# Mutations in a minibinder against a Streptomyces DUF6221 family protein

The target was a DUF6221 family protein from Streptomyces.

Target sequence: MDTLTELASFLHKRLDEQGRDAELFHELTCNRQRGCGCPCRAQLLHDLFILRDIVTHCEERIANERRNGIAWPLQSTLAFQTLKALAAPFELHPDWQDNWYP

Starting binder sequence: NAERKILFLMGRPARKNSKAFIEFKESAEEQKDELEELKEEADGDDKEEIEEAIDEFNDFADDISKPLGGVFRRTKRLFNRLLRRFRRRRRRN

Predicted starting complex, target first:
């Protein structure tokens, strides 16, 4: 399994865990804000969806460039650096690998 | 509890994401500069191909940069608000 597959899998797992935590978050916070209408929870879930979409987009760009043998590899470089940036907040997780530092 | 776990996990993104976003932007500009140099050396069909690659790169970079910047800014704002509420609750208890 190569570095891209391991890093992307790690990110998907971490974002899934945050999504499950965010589902519970609203219940604790909104007891103090009756008129909240779940904007904090909705914001967290929406932003997590955006992050997962970015991860998938980067994976697809890298896979496409690897498949086509493209002479212009710079988009895959940016995509890979984006994945590392998104993973950096999780550097203390026990499944972290030190070669993922940007 | 779930609230404490969320605050802990959001703390590093709130601090690290702005640095990571800056590094992303610097890398994007570096790669674009390399493509522009290749364009200046190329002619004919090769130059046209490089121009298309630059357009695709800019579109890709924009597709990432705008939503990512928004997420980082909103996450930091929310984390700071929740941290203040958590600290008030602990002091009262």
């Amino acid at each position: 399994m190569d570095t891209l597959t391991e890093l992307a899998s790690f990110l998907h797992k971490r974002l899934d865990e945050q999504g499950r935590d965010a589902e519970l978050f609203h219940e604790l916070t909104c007891n103090r804000q009756r008129g909240c209408g779940c904007p904090c929870r909705a914001q967290l879930l929406h932003d997590l969806f955006i992050l997962r979409d970015i991860v998938t987009h980067c994976e697809e760009r890298i896979a496409n460039e690897r498949r086509n043998g493209i002479a212009w590899p710079l988009q895959s470089t940016l995509a890979f650096q984006t994945l590392k940036a998104l993973a950096a907040p999780f550097e203390l997780h026990p499944d972290w690998q030190d070669n993922w530092y940007p | 509890n779930a609230e404490r776990k969320i605050l802990f996990l959001m703390g590093r993104p709130a601090r690290k994401n702005s640095k990571a976003f800056i590094e992303f932007k610097e890398s994007a500009e570096e790669q674009k500069d390399e493509l522009e140099e290749l364009k200046e050396e190329a002619d004919g069909d090769d130059k046209e191909e490089i121009e298309e690659a630059i357009d695709e790169f800019n579109d890709f970079a924009d597709d990432i940069s705008k939503p990512l910047g928004g997420v980082f800014r909103r996450t930091k704002r929310l984390f700071n608000r929740l941290l203040r509420r958590f600290r008030r609750r602990r002091r009262r208890n």

All structures were generated by a model, and effects on binding were predicted from those interfaces rather than measured.

## Tyrosine in place of Ala2, valine in place of Pro67, tyrosine in place of Val71

In the starting binder, the first baseline, Ala2 grazed target Leu28, Pro67 rested on target Ile54, and Val71 lay against target Asp47, Ile50 and Leu51. With all three mutated, predicted affinity fell sharply. The binder could not be placed reliably. Tyrosine may have been too bulky at position 71, but no mutation could be blamed individually.

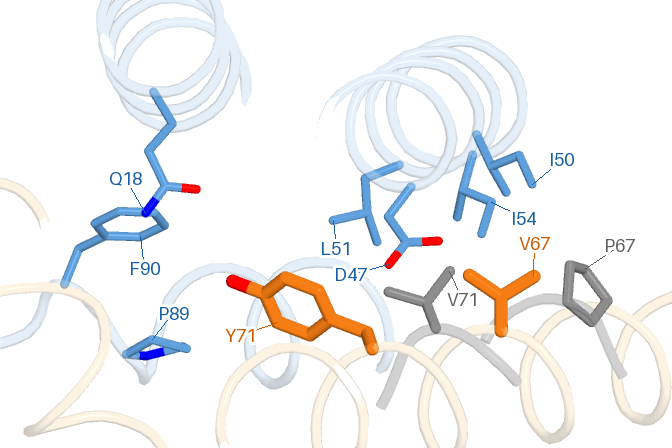
Tyrosine in place of Val71 and valine in place of Pro67, with old side chains gray, new ones orange, and target residues, including Asp47, Ile50, Leu51 and Ile54, blue. The close-ups each come from a single predicted structure, whose polar contacts are dashed; the text goes by what most predictions agree on, which may be fewer bonds.

## Lysine in place of Pro67

Binder Pro67, in helix 2 against target Ile54, became lysine. Predicted affinity rose, and this design became the baseline. In a shifted pose, Lys67 lay across target Ile50 and Ile54 and formed a salt bridge with Asp53. Lysine's long stem and charged tip probably suited this hydrophobic patch with an acidic edge, and removing proline may have steadied the helix.

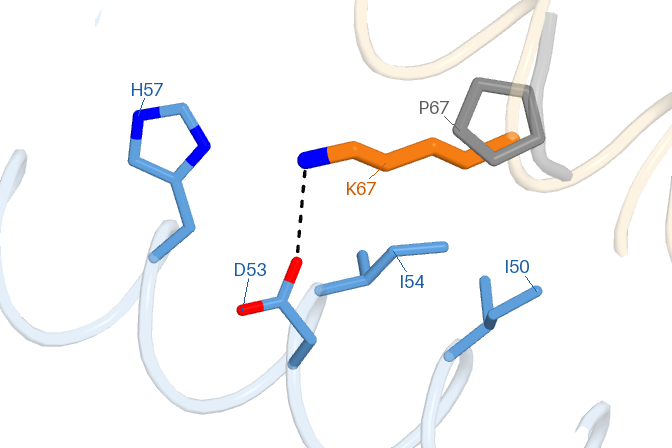
Lysine in place of Pro67, with target Ile50, Asp53, Ile54 and His57.

## Glutamine in place of Phe60

Glutamine replaced binder Phe60, whose ring extended from helix 2 to target Arg61, Gln75, Leu78 and Ala79. A large fall in predicted affinity followed. Gln60 only brushed the first three, suggesting that a smaller, polar side chain could not cover the surface the ring had buried.

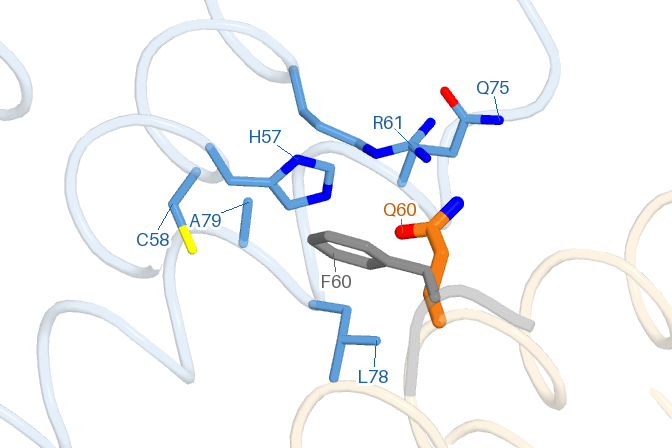
Glutamine in place of Phe60, with target His57, Arg61, Gln75, Leu78 and Ala79.

## Isoleucine in place of Val71

Binder Val71, which met target Asp47, Ile50 and Leu51, was enlarged by one carbon. Predicted affinity rose, and the mutation was carried forward alongside Lys67. Ile71 kept the same partners, while binder Ile64 and Leu68 gained contact with target Ile54. Isoleucine probably filled the site more completely while retaining valine's branched shape.

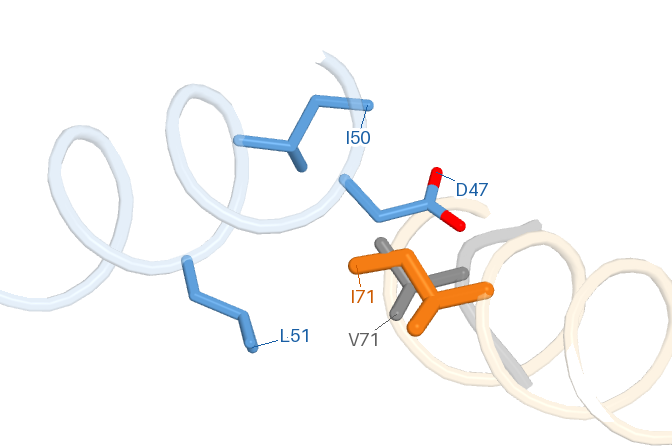
Isoleucine in place of Val71, with target Asp47, Ile50 and Leu51.

## Tryptophan in place of Asn17

Asn17, in the binder's helix 1, scarcely reached target Leu51. With tryptophan there, predicted affinity fell steeply. The ring contacted target Leu51, Leu86 and Pro89, but binder Leu9, Lys16 and Lys19 lost contact with target Phe25, Phe90 and Ala88, respectively. Making room for it may have disturbed the seating of the helix.

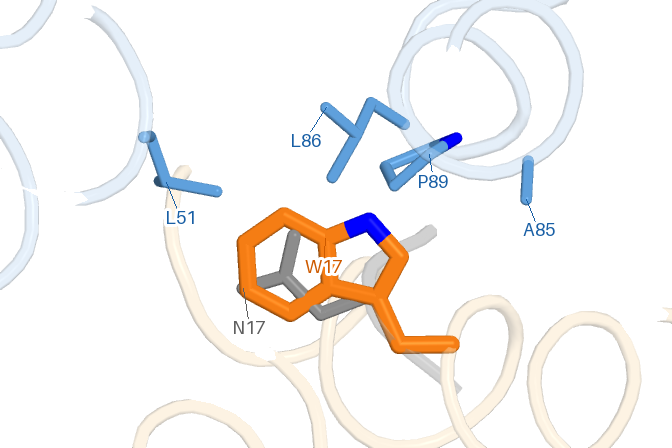
Tryptophan in place of Asn17, with the old binder overlaid on the new pose beside target Leu51, Leu86 and Pro89.

## Tyrosine in place of Glu49, valine in place of Ala61 and Arg74

Three helix 2 residues changed together. Binder Glu49 and Ala61 had lightly touched target Trp72 and Leu78, respectively, whereas Arg74 had hydrogen-bonded to target Gln43 through a backbone group and formed a salt bridge with target Asp47. Predicted affinity fell far below the baseline, and no dependable pose emerged. Losing the arginine's polar contacts was a plausible cause, although it was never tested alone.

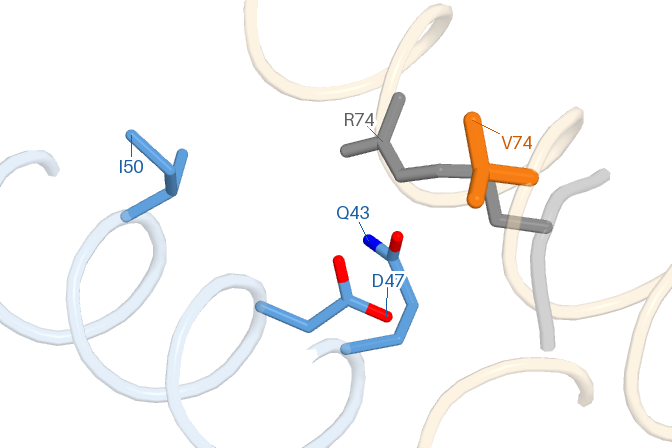
Valine in place of Arg74, with target Gln43, Asp47 and Ile50.

## Leucine in place of Thr75

Leucine replaced binder Thr75, a helix 2 residue in marginal contact with target Gln43 and Asp47. The design showed a large fall in predicted affinity. Leu75 only skimmed target Gln43 and Leu44, while the pose shifted and helix 1 contacts were rearranged. The larger side chain apparently unsettled the fit while adding little packing.

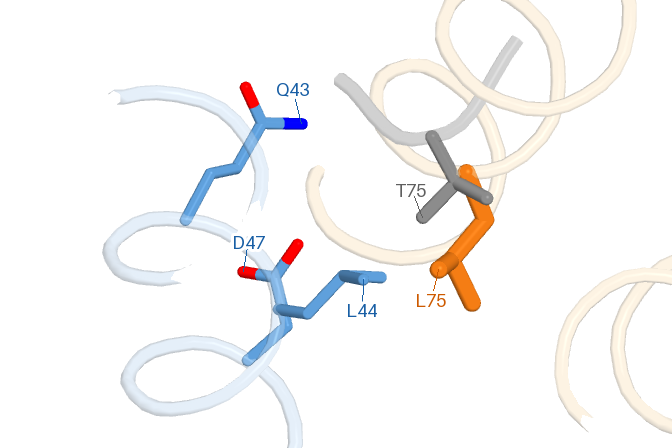
Leucine in place of Thr75, with target Gln43, Leu44 and Asp47.

## Methionine in place of Glu56

Binder Glu56, in helix 2, formed a hydrogen bond with target Gln75. Predicted affinity fell when it became methionine. Met56 lay against Gln75 without that bond, suggesting that nonpolar contact was a poor substitute beside the target's amide.

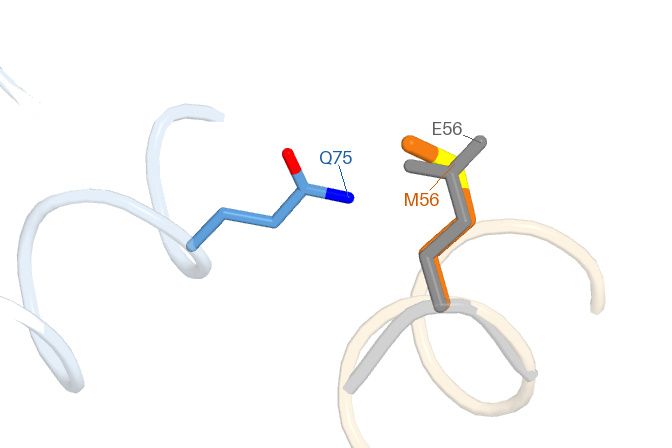
Methionine in place of Glu56, with target Gln75.

## Alanine in place of Asn17

Binder Asn17, just within reach of target Leu51, was shortened to alanine. Predicted affinity fell. Ala17 touched target Leu86, but contacts elsewhere with target Phe25, Leu78 and Gln81 disappeared. Since both larger and smaller replacements fared worse, asparagine's intermediate size or polarity may have helped position helix 1.

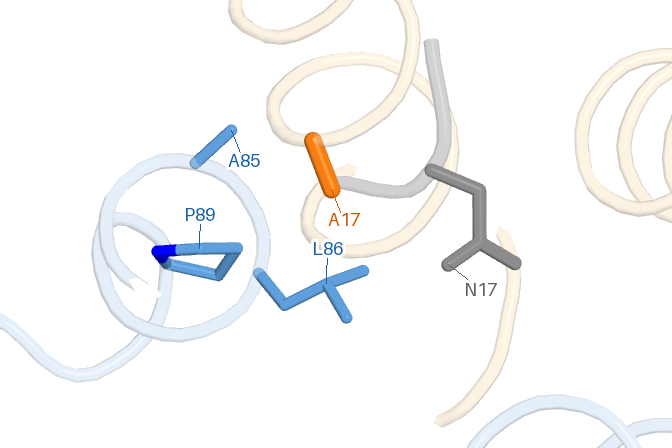
Alanine in place of Asn17, with the old binder overlaid on the new pose beside target Ala85, Leu86 and Pro89.

## Lysine in place of Glu23

This mutation reversed the charge of binder Glu23, in helix 1 against target Ala85. Predicted affinity was essentially unchanged, and the baseline was retained. Lys23 also rested on Ala85, so the contact probably relied on the hydrocarbon stem common to both residues.

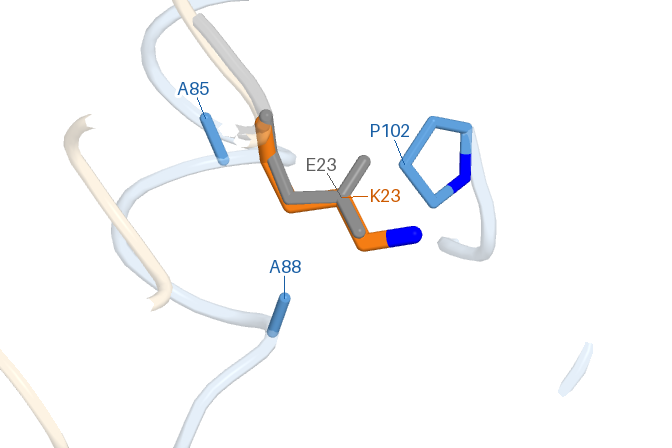
Lysine in place of Glu23, with target Ala85, Ala88 and Pro102.

## Tyrosine in place of Leu68

Leu68, in the binder's helix 2, spanned target Ile54 and Leu86. Introducing tyrosine caused predicted affinity to fall sharply. Tyr68 kept only Leu86, and the pose shifted, with several helix 1 contacts exchanged for others. The rigid ring was probably the wrong shape for the space leucine had occupied.

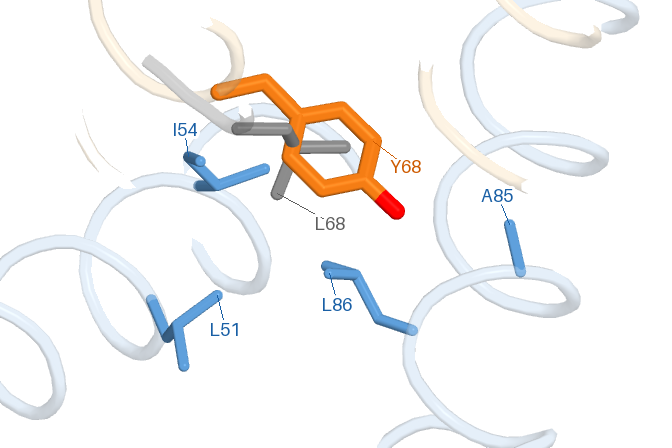
Tyrosine in place of Leu68, with target Leu51, Ile54, Ala85 and Leu86.

## Valine in place of Ala20

Valine replaced binder Ala20, which sat in helix 1 against target Leu86. The result was a fall in predicted affinity. Val20 met target Ala85 instead, and binder Lys16 and Lys19 lost contacts with the target stretch from Ala88 to Phe90. The extra nonpolar bulk may have eased the helix away without a compensating interaction.

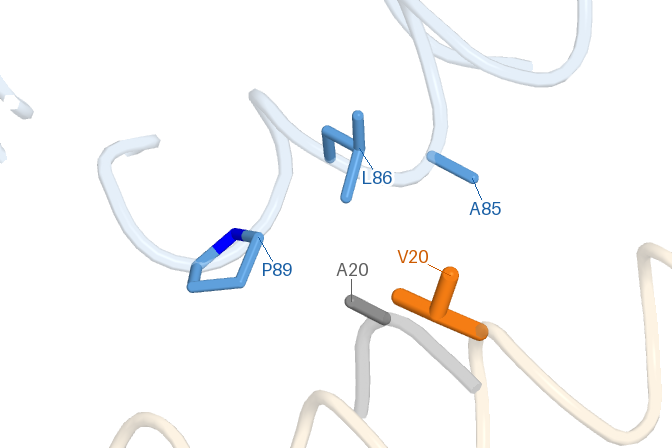
Valine in place of Ala20, with target Ala85, Leu86 and Pro89.

## Arginine in place of Ile6

Binder Ile6, early in helix 1, leaned on target Phe25. With arginine there, predicted affinity rose, and the mutation joined the baseline. Arg6 retained Phe25, reached target Leu28 and hydrogen-bonded to the backbone of target His26. Its stem apparently preserved the packing while its polar tip engaged the adjoining loop.

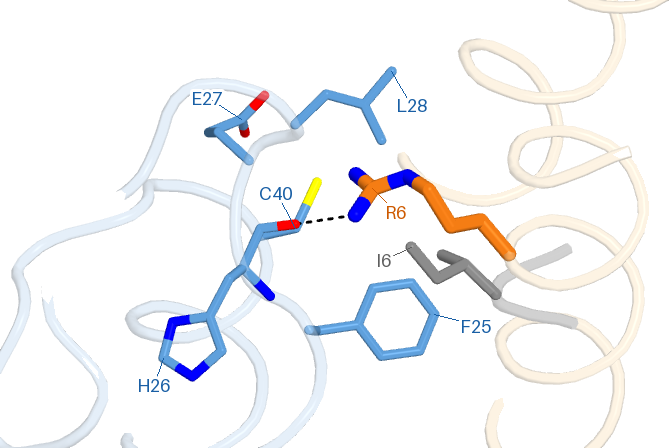
Arginine in place of Ile6, with target Phe25, His26, Glu27 and Leu28.

## Tyrosine in place of Leu78

The binder's Leu78, in helix 2 against target Cys40 and Gln43, became tyrosine. Predicted affinity fell. Tyr78 kept Cys40 and hydrogen-bonded to target Glu27 but lost Gln43. The new bond probably did not make up for leucine's better fit.

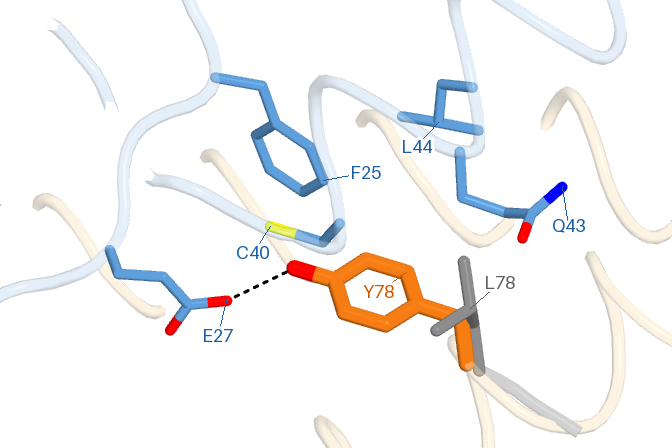
Tyrosine in place of binder Leu78, with target Glu27, Cys40 and Gln43.

## Threonine in place of Ala20, valine in place of Glu23, aspartate in place of Glu56

In the current baseline, binder Ala20 touched target Leu86 and Pro89, binder Glu23 touched target Ala85 and Ala88, and binder Glu56 had no consistent partner. Predicted affinity rose when all three changed, and the set was carried forward.

Thr20 contacted target Ala85 and Leu86 and hydrogen-bonded to the Ala85 backbone, which the similarly sized valine side chain could not do. Val23 met target Ala85 and Pro102. Asp56 formed a salt bridge with target Arg61 and a hydrogen bond with target Gln75. These polar contacts may have explained the gain, but the contributions of the mutations were not separated.

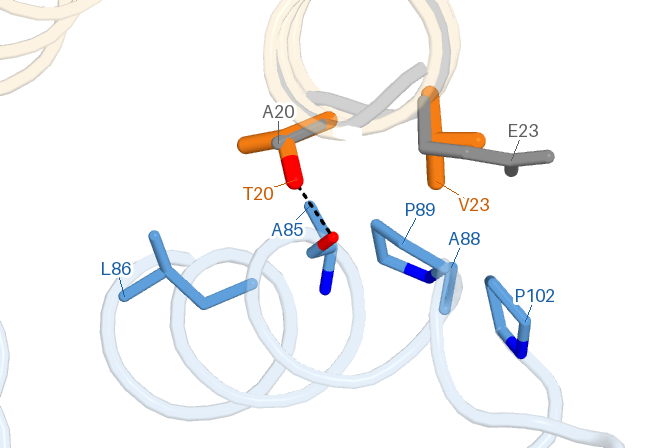
Threonine in place of Ala20 and valine in place of Glu23, with target Ala85, Leu86, Ala88, Pro89 and Pro102.

## Alanine in place of Leu68

Binder Leu68, now resting on target Ile54 alone, was cut back to alanine. Predicted affinity fell steeply, and the model found no reliable arrangement of the complex. Together with the tyrosine result, this suggested that the position needed a medium-sized aliphatic side chain.

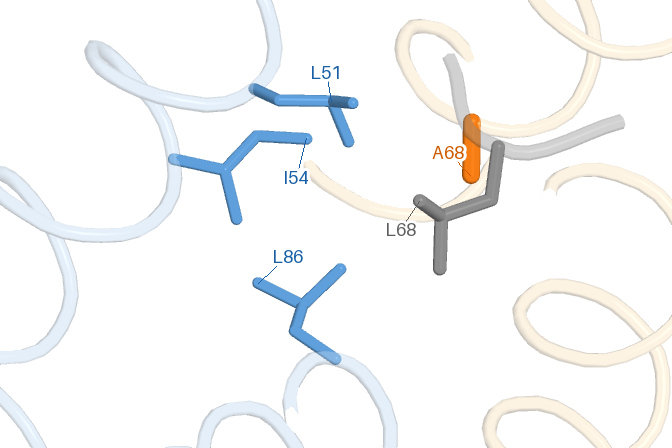
Alanine in place of Leu68, with target Leu51, Ile54 and Leu86.

## Valine in place of Ile71

Binder Ile71, against target Asp47, Ile50 and Leu51, was returned to valine. The reversal brought a fall in predicted affinity. Val71 had the same partners, although helix 1 contacts changed. This agreed with the earlier inference that isoleucine's extra carbon improved the fit.

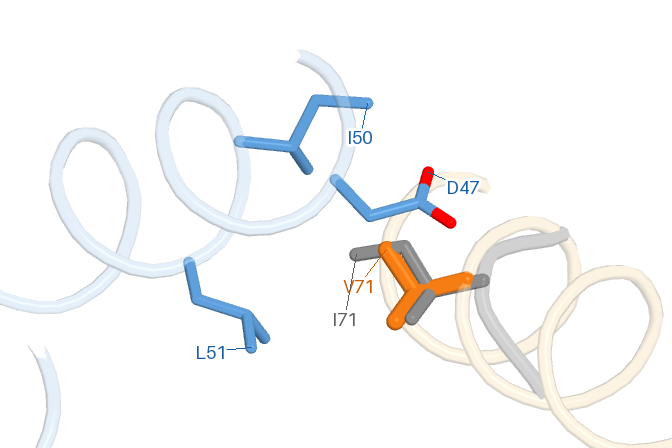
Valine in place of Ile71, with target Asp47, Ile50 and Leu51.

## Arginine in place of Gln31

Binder Gln31, in helix 1, hydrogen-bonded to the backbone of target Leu74 and Leu78 and lay against Thr77 and Leu78. Arginine left predicted affinity about level and was not adopted. Arg31 bonded to the backbone of target Pro73 instead, so one set of contacts may have offset the other.

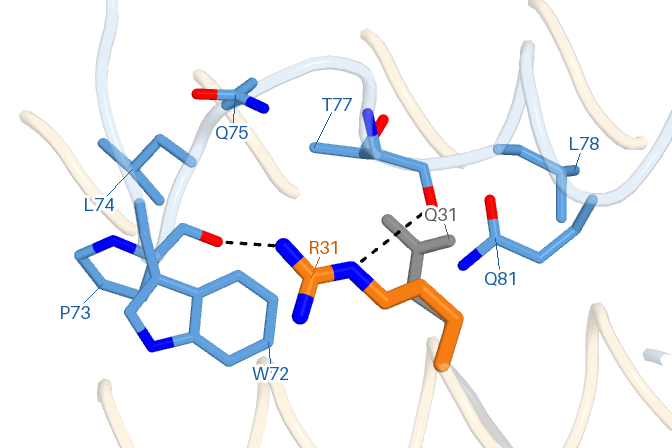
Arginine in place of Gln31, with target Pro73, Leu74, Thr77 and Leu78.

## Arginine in place of Lys5

Arginine replaced binder Lys5, a helix 1 residue with no persistent target contact in the baseline. Predicted affinity hardly moved, and lysine was kept. Arg5 likewise found no lasting partner, consistent with a conservative exchange at the margin of the interface.

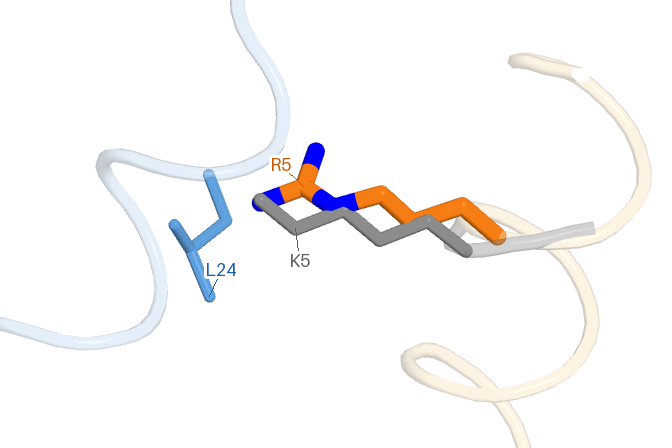
Arginine in place of Lys5, with target Leu24.

## The resulting binder and the target's preferences

The best design combined Arg6, Thr20, Val23, Asp56, Lys67 and Ile71. Its predicted affinity was far above that of the starting binder, and its interface was modelled with confidence.

Final binder sequence: NAERKRLFLMGRPARKNSKTFIVFKESAEEQKDELEELKEEADGDDKEEIEEAIDDFNDFADDISKKLGGIFRRTKRLFNRLLRRFRRRRRRN

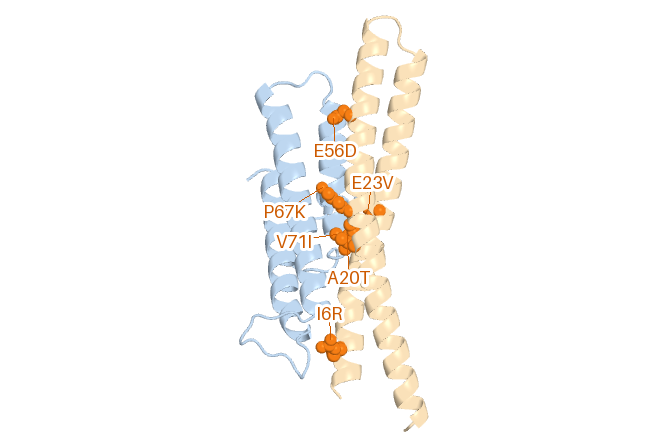
The whole final complex, with the target pale blue, the binder pale orange and the side chains that differ from the start as orange spheres.

On binder helix 2, the predictions favored closely fitted hydrophobic side chains: phenylalanine at 60 against target Leu78 and Ala79, leucine at 68 against target Ile54, isoleucine at 71 against target Ile50 and Leu51, and leucine at 78 against target Cys40. Lysine was favored at 67, where its packing persisted in the final model although its salt bridge did not. An acidic residue at 56, facing target Arg61 and Gln75, and arginine at 74, facing target Asp47, also appeared useful, though the evidence came partly or wholly from combined mutations.

On helix 1, the predictions favored side chains that both packed and bonded to the target's backbone: arginine at 6 and, less certainly, threonine at 20. Asparagine was preferred at 17, while positions 5, 23 and 31 tolerated the replacements tried.

The predictions disfavored shrinking the hydrophobic residues at binder positions 60, 68 and 71, placing aromatic rings at 17, 68 or 78, and putting larger or more hydrophobic nonpolar residues at 20, 56 or 75. A new contact was often not worth the loss of packing already in place.